User: The target is Mth938 domain-containing protein.

Target sequence: MDTAPGTQASNSPLTEATATAKDDTTVPTTTPTTSNPSPLITSLSWGKISIFPTHGLTLNTTKDIKLYPGGARPWDWNETGTRHKPGIQLADVEELLAHGATVVVLSKGMQERLEVAEGVVERLEGRGVKVYVAETKEAVRLYNELVEGGNKVGGLVHSTC

Starting minibinder sequence: QMPVTKAMAEQYVRSLFKDYNGKVSLKLFKKELKELKKKYPEYDYREIEKVYKEIAKEEKKKQ

Computed backbone of the complex, before any changes:
Amino acid sequence: MDTAPGTQASNSPLTEATATAKDDTTVPTTTPTTSNPSPLITSLSWGKISIFPTHGLTLNTTKDIKLYPGGARPWDWNETGTRHKPGIQLADVEELLAHGATVVVLSKGMQERLEVAEGVVERLEGRGVKVYVAETKEAVRLYNELVEGGNKVGGLVHSTC
Amino acid sequence: QMPVTKAMAEQYVRSLFKDYNGKVSLKLFKKELKELKKKYPEYDYREIEKVYKEIAKEEKKKQ
Repeated sequence: MDTAPGTQASNSPLTEATATAKDDTTVPTTTPTTSNPSPLITSLSWGKISIFPTHGLTLNTTKDIKLYPGGARPWDWNETGTRHKPGIQLADVEELLAHGATVVVLSKGMQERLEVAEGVVERLEGRGVKVYVAETKEAVRLYNELVEGGNKVGGLVHSTC
Repeated sequence: QMPVTKAMAEQYVRSLFKDYNGKVSLKLFKKELKELKKKYPEYDYREIEKVYKEIAKEEKKKQ
């Protein structure tokens, strides 16, 4: 199992996580606080991603999206300077983690032109975050599967090249 | 015509309970559902009230 598999696990969370869930088994005895789940993605087409809303969320479609437990917002690549090459930066992912994501799905675009910058996956995995990297159609399917499995999921989804 | 799945309904209803601090009466739920249907008329909402009732029972047990 490599650090960024596009594995299409069944409804079980991360059954192929031989890249090992780091420290997930040493959960403190504290009761977790209730939080809103990550929004489900309801459709994908070229340049258009739609989500089913949570209460209070006004975003329902966008070209590039950040998704996280409790919400979503448009993903503006200029906030961090991200480009197709060298790709997604650690800074793009930090907001997802700040919202409680412990597994992240990074899409490469529908033509796989978007890269993930060198070292990003390794850095995330070193912090105990499970990382999936995939072409956007597969990324959306996996994201929804993980959300439906009860995971705290972050997503960066890019619906063009 | 597209169904609101159980997962979609749970997502929405749990967020509603969170925003109202665990206190969502049937009346408030129906008011909010009316607004949701206005914004997203393409969905079939027949199952969402069942999900509301299930979650409302969970929320009462937390007392």

Expert: All structures and outcomes discussed here are computed predictions, plausible but untested by experiment.

User: How does a candidate with the binder changes Ala7Ile and Lys62His fare?

Expert: It is a poorer predicted binder than the starting design, which remains the baseline. Ala7, in helix 1, rests against target Glu148, whereas the bulkier isoleucine meets target Pro37 and Leu40. In helix 3, His62 loses Lys62's faint touch on target Thr34. Binder Glu32 gains packing against target His55, but binder Gln11 and Lys18 lose target Pro37 and Asn36, respectively. Isoleucine may be crowding Gln11.

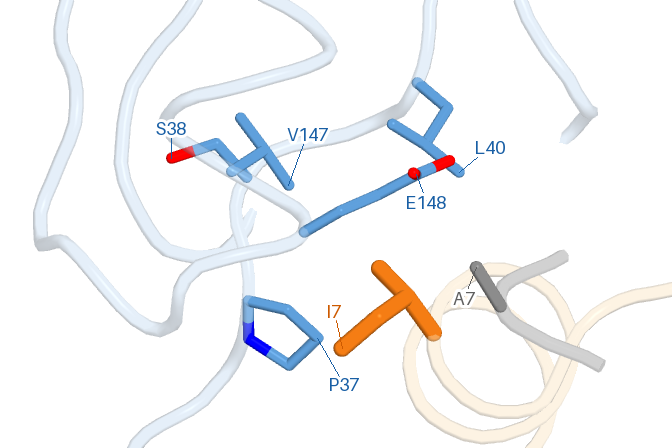
Ala7Ile, with the old side chain gray, the new one orange, and target residues including Pro37, Leu40 and Glu148 blue. In every panel, a dashed line is a polar contact in that particular model; the discussion ignores those that don't recur across predictions.

User: What about Met8Leu with Tyr43Asn?

Expert: This candidate comes out far behind in the prediction. Binder Met8, in helix 1, and Tyr43, in a loop, both lie against target Phe52, and the tyrosine hydrogen-bonds to target Thr42. The candidate cannot be placed reliably, so its contacts are unknown. Shorter side chains plausibly leave the hydrophobic Phe52 ring less covered.

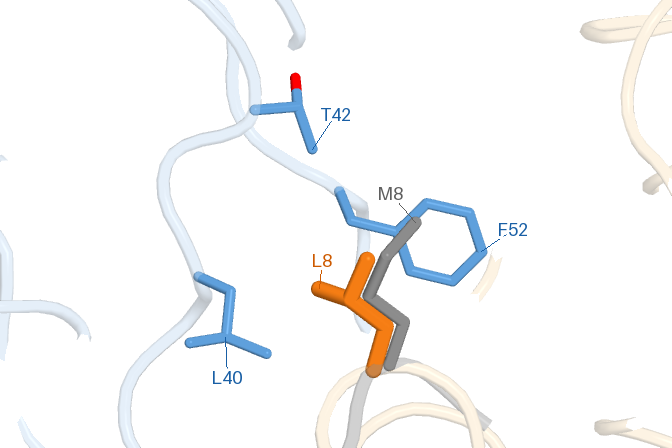
Met8Leu, overlaid on the baseline pose, beside target Leu40, Thr42 and Phe52.

User: And Leu16Arg with Lys39Gln?

Expert: It is expected to be a much weaker binder. Binder Leu16, in helix 1, sits against target His55, while Lys39, in helix 2, only grazes target Thr58. No dependable pose emerges. A long, positively charged arginine may suit the histidine's surroundings poorly, though this pair does not separate the two changes.

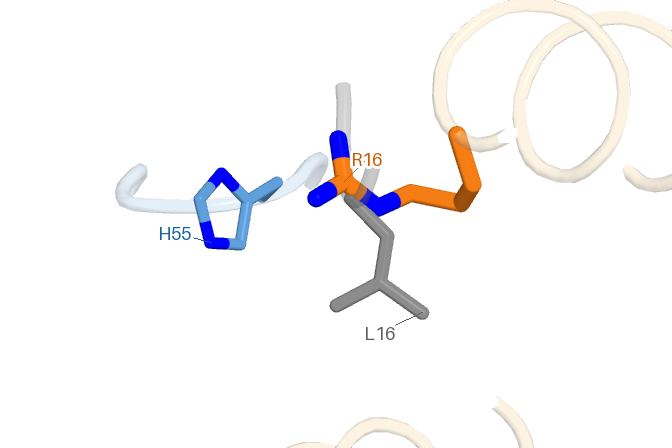
Leu16Arg next to target His55.

User: What do Asp19Glu and Tyr40Met do?

Expert: They make the candidate inferior by the score. Binder Asp19, in helix 1, touches and hydrogen-bonds to target His55, and the loop residue Tyr40 leans on target Pro53 and Asn60. The new arrangement is uncertain. Lengthening the acid could spoil its bonding geometry, and methionine lacks the flat ring that often suits a proline partner.

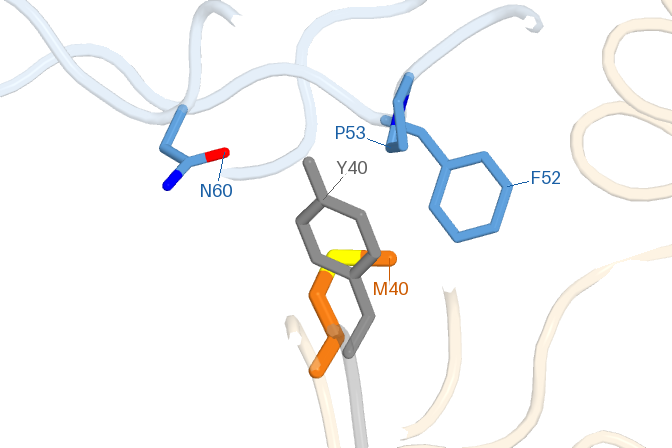
Tyr40Met with target Phe52, Pro53 and Asn60.

User: How about Leu16Gln and Lys18Leu?

Expert: That is a far poorer predicted binder. In the baseline, these helix 1 positions meet target His55 and Asn36, respectively; the candidate has no trustworthy placement. The changes remove a hydrophobic neighbor from the histidine and offer the polar asparagine a nonpolar one, and either could be costly.

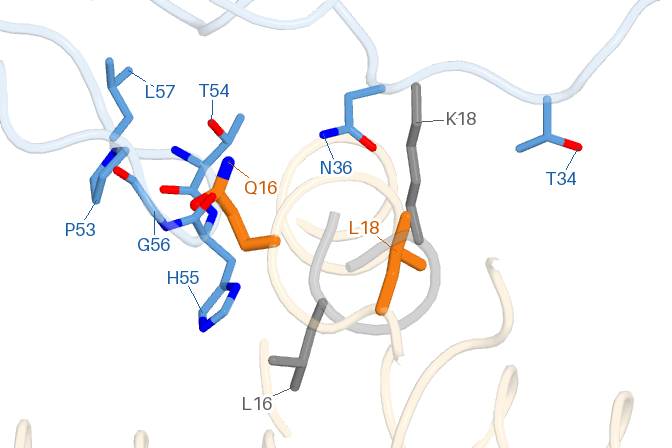
Leu16Gln and Lys18Leu, overlaid on the baseline pose, near target His55 and Asn36.

User: What happens with Lys18Ala and Asp19Glu?

Expert: The candidate comes out behind in the prediction. Binder Ala18 still touches target Asn36, as lysine does. Glu19 stays against target His55 but loses aspartate's hydrogen bond. The charge is the same, so the extra methylene may misplace the carboxylate, although trimming Lys18 could also contribute.

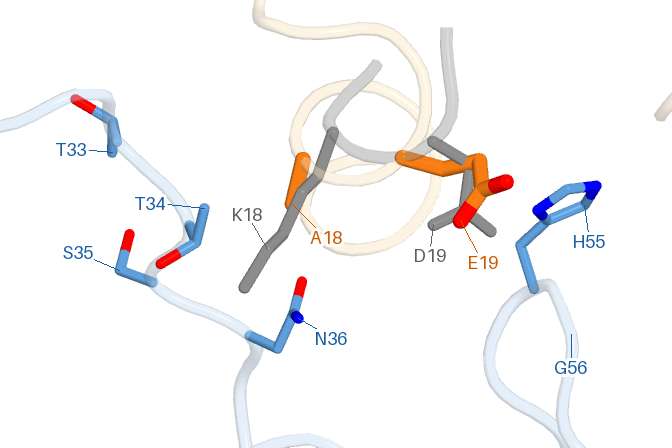
Lys18Ala and Asp19Glu with target residues including Asn36 and His55.

User: And Met8Phe together with Gln11Asp?

Expert: By the score, it is greatly inferior. In the baseline, binder Met8 meets target Phe52. Gln11, a helical turn along, nestles among target Pro37, Pro39 and Thr54 and hydrogen-bonds to the backbone of target Leu40, Phe52 and Pro53. The new contacts cannot be assigned. Aspartate is shorter and lacks glutamine's hydrogen-bond donor, so it probably cannot sustain that network; phenylalanine may also be too bulky.

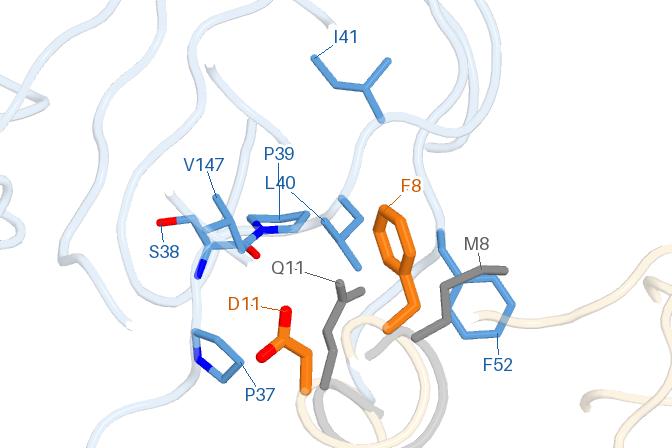
Gln11Asp and Met8Phe, overlaid on the baseline pose, near target Pro37, Leu40 and Phe52.

User: What about Lys18Glu and Tyr43Glu?

Expert: A much weaker binder is expected. The changes replace the lysine beside target Asn36 and the tyrosine that engages target Thr42 and Phe52, and the resulting pose is unresolved. A carboxylate seems a poor substitute for an aromatic ring next to Phe52, but the charge reversal at binder position 18 may matter too.

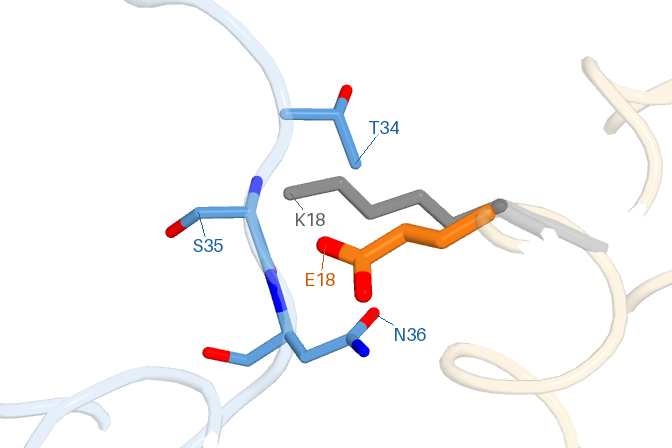
Lys18Glu, overlaid on the baseline pose, beside target Thr34, Ser35 and Asn36.

User: How do Ser15Gly and Glu32Lys fare?

Expert: They give a poorer predicted binder. Binder Ser15, in helix 1, touches target Thr54 and hydrogen-bonds to the backbone of target His55, while Glu32 bonds to that histidine from helix 2. Glycine only brushes His55, and lysine finds no lasting partner. Binder Tyr12 and Tyr43 gain packing against target Phe52 and Thr42, but binder Lys18 and Tyr20 lose target Asn36 and His55. A looser hold on the histidine is the likely cost.

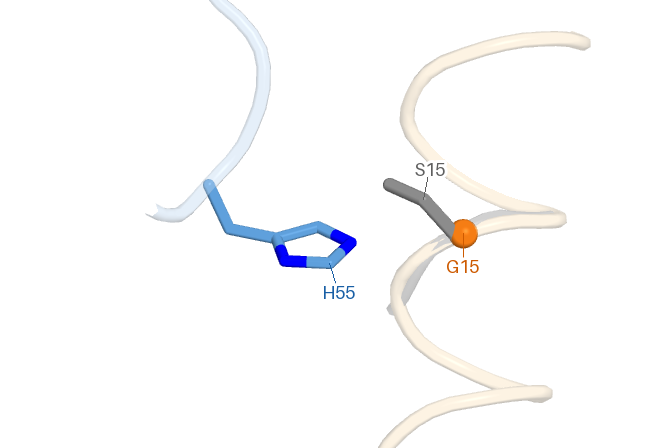
Ser15Gly beside target His55, with the old binder overlaid on the new pose.

User: And Gln11Glu with Ser15Leu?

Expert: This pair comes out far behind in the prediction. Both original side chains hydrogen-bond to the target's backbone, and the candidate has no reliable pose. Glutamate matches glutamine's size but lacks its donor group, while leucine puts a larger, nonpolar side chain beside target Thr54. Either might disrupt the backbone bonding.

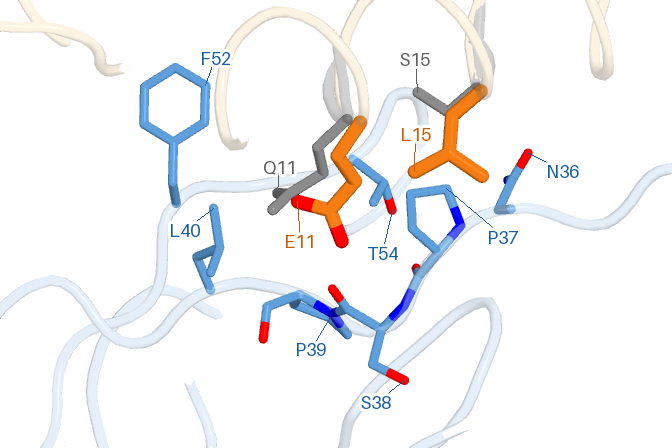
Gln11Glu and Ser15Leu, overlaid on the baseline pose, near target Pro37, Leu40 and Thr54.

User: What do Tyr12Asn and Glu32Gln do?

Expert: The result is inferior by the score. Binder Tyr12, in helix 1, lies against target His55; asparagine instead touches target Phe52 and bonds to the backbone of target Pro53. Gln32 merely skims His55, losing glutamate's hydrogen bond, and binder Lys18 leaves target Asn36. The new contacts apparently do not repay those losses.

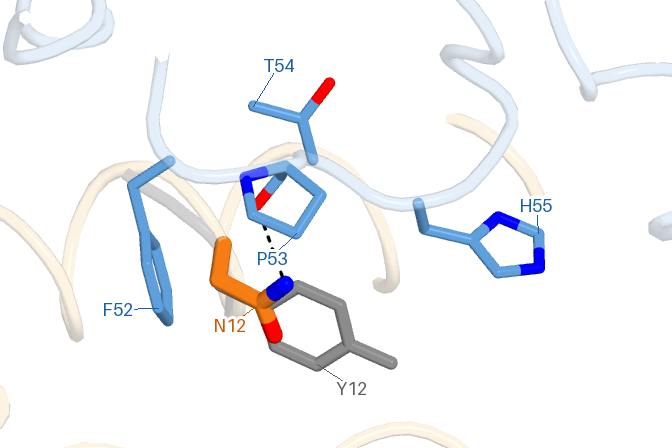
Tyr12Asn with target Phe52 through His55, the old binder overlaid on the new pose.

User: How about Leu16Met and Lys18Gln?

Expert: This candidate comes out ahead in the prediction and becomes the baseline, carrying both changes forward. Met16 keeps leucine's contact with target His55, and Gln18 keeps lysine's with target Asn36. Binder Ser15 now reaches target Pro37, and binder Glu32 adds packing against His55. Flexible, nonpolar methionine may fit the ring better, and a neutral amide may suit the asparagine, but neither change is tested alone.

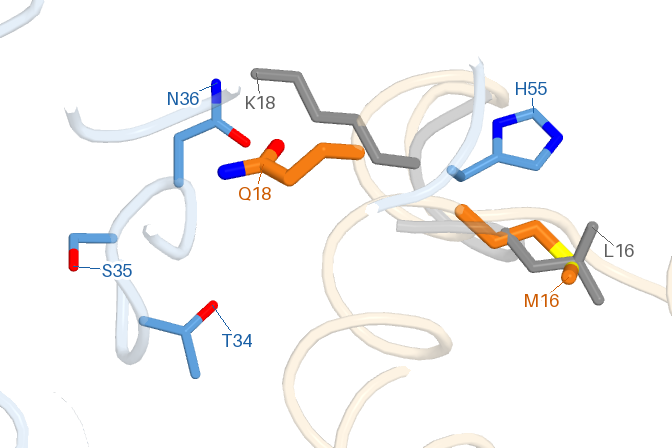
Lys18Gln and Leu16Met with target residues including Asn36 and His55.

User: What happens with Tyr12Ala and Lys62Leu?

Expert: It is expected to be a much weaker binder than the new baseline. There, binder Tyr12 spans target Phe52, Thr54 and His55, and Lys62 hydrogen-bonds to target Thr33. The candidate's placement is uncertain, but alanine presumably leaves a gap where the ring sits, and leucine's side chain cannot make lysine's bond.

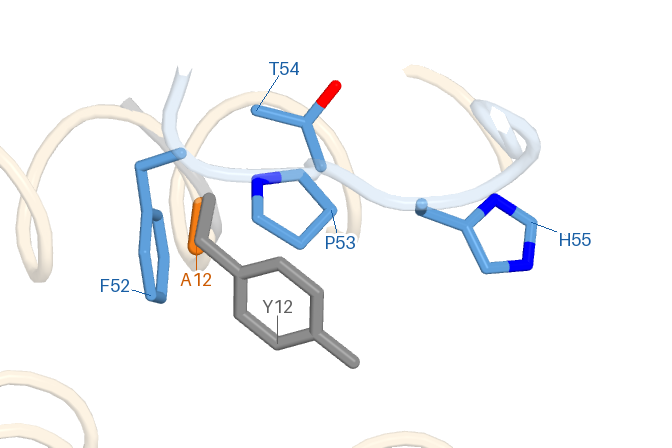
Tyr12Ala beside target Phe52, Pro53, Thr54 and His55.

User: And Val4Gly with Gln11Ile?

Expert: That makes a far poorer predicted binder. Val4, in the binder's opening loop, touches target Phe52, whereas glycine holds no stable contact. In this baseline, Gln11 meets target Pro37, Leu40 and Val147 and bonds to the backbone of target Ser38; isoleucine retains only Pro37 and Leu40. The binder shifts, its Pro3 reaching target Leu40 and its Tyr40 leaving target Asn60. Losing both the backbone bond and some cover on Phe52 may explain the drop.

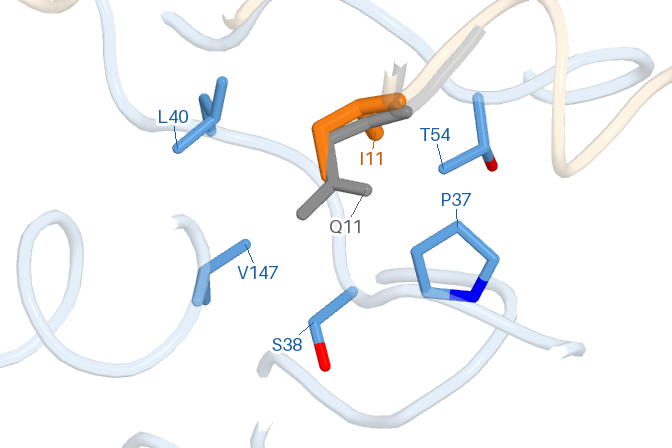
Gln11Ile near target Pro37, Ser38, Leu40 and Val147, with the old binder overlaid on the new pose.

User: What about Asn21Gly and Lys39Gln?

Expert: The candidate is superior by the score, and both changes join the baseline. Binder Lys39 has no persistent partner in the preceding baseline, whereas Gln39 hydrogen-bonds to target Thr58; binder Tyr40 loses its contact with target Asn60. Binder position 21 makes no stable target contact either way, though glycine might ease the turn of its loop. The new bond is a plausible contributor, which also suggests that arginine is the liability in the earlier Leu16Arg and Lys39Gln pair.

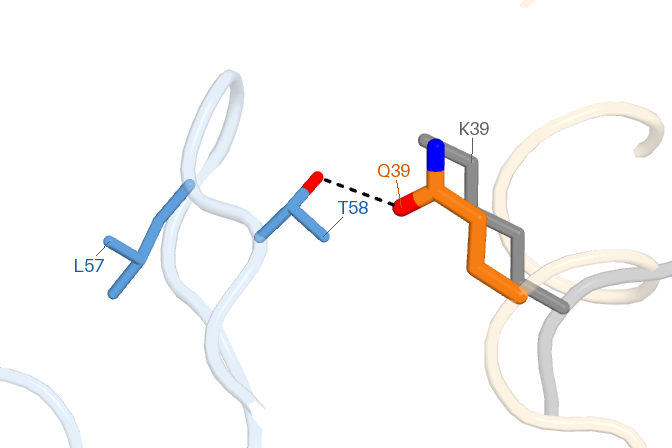
Lys39Gln beside target Leu57 and Thr58.

User: How do Ala7Val and Met8Ile fare?

Expert: They come out far behind in the prediction. In the baseline, binder Ala7 meets target Glu148, and Met8 lies across target Thr42 and Phe52. No credible pose shows the replacements' contacts. Both branch close to the backbone, which tends to be unfavorable in a helix and may fit this surface badly.

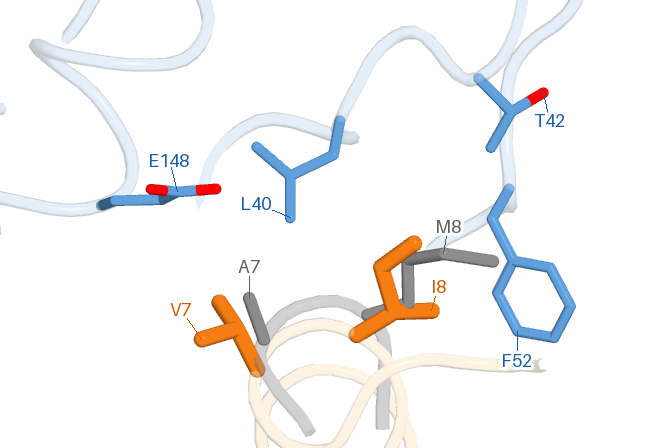
Met8Ile and Ala7Val with target Leu40, Thr42, Phe52 and Glu148.

User: What do Asp19Glu and Glu32His do?

Expert: They are expected to give a much weaker binder, so the baseline stands. Glu19 here preserves aspartate's packing and hydrogen bond with target His55, while His32 touches that residue without glutamate's bond. Binder Gln11 loses target Leu40 and its bond to the Ser38 backbone, and binder Ser15 loses target Pro37. Disturbing the histidine's partners seems to loosen helix 1 farther along.

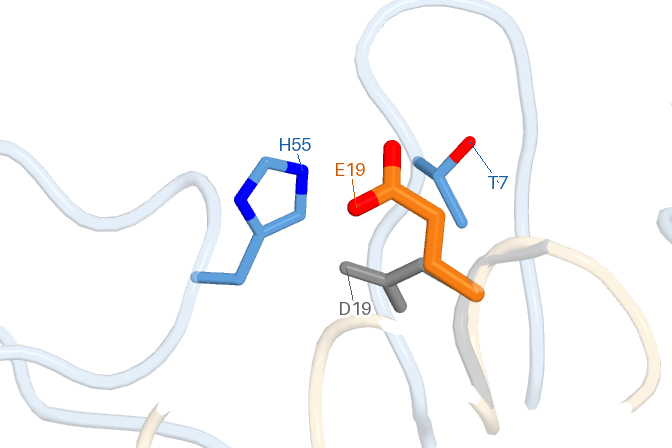
Asp19Glu with target Thr7 and His55, the old binder overlaid on the new pose.

User: Which design is best overall?

Expert: The one carrying Leu16Met, Lys18Gln, Asn21Gly and Lys39Gln. It is a far better predicted binder than the start, and its interface is modelled with confidence.

Final sequence: QMPVTKAMAEQYVRSMFQDYGGKVSLKLFKKELKELKKQYPEYDYREIEKVYKEIAKEEKKKQ

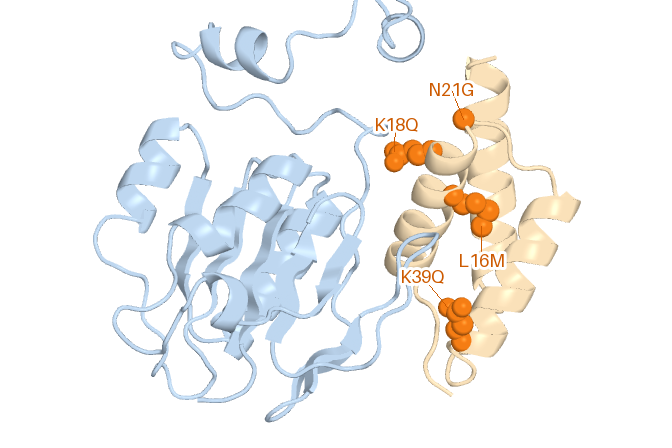
The final complex, with the target pale blue, the binder pale orange, and side chains that differ from the start as orange spheres.

User: What does this target want from a binder?

Expert: The predictions favor a binder that surrounds target His55, covers target Phe52 and hydrogen-bonds to the nearby loop backbone. Since the changes come in pairs, preferences at single positions are inferences.

Around His55, they favor Asp19 and Glu32 as the binder's acidic hydrogen-bond partners, with aromatic Tyr12 and Tyr20 and flexible, nonpolar Met16 against the ring. Over Phe52, they favor hydrophobic surface from binder Val4, Met8, Tyr12, Leu36 and Tyr43. For the target backbone, they favor the amide of binder Gln11 and the small hydroxyl side chain of Ser15, while Tyr40 touches target Pro53 and bonds to the backbone of target Leu59. At the edges, glutamines at binder positions 18 and 39 suit target Asn36 and Thr58.

The candidates that fall behind in the predictions suggest what to avoid in the binder: branched replacements at 7 and 8, losing the amide at 11 or the serine at 15, charged or polar residues at 16, a longer acid at 19, removing the acid at 32, and giving up the rings at 12, 40 and 43.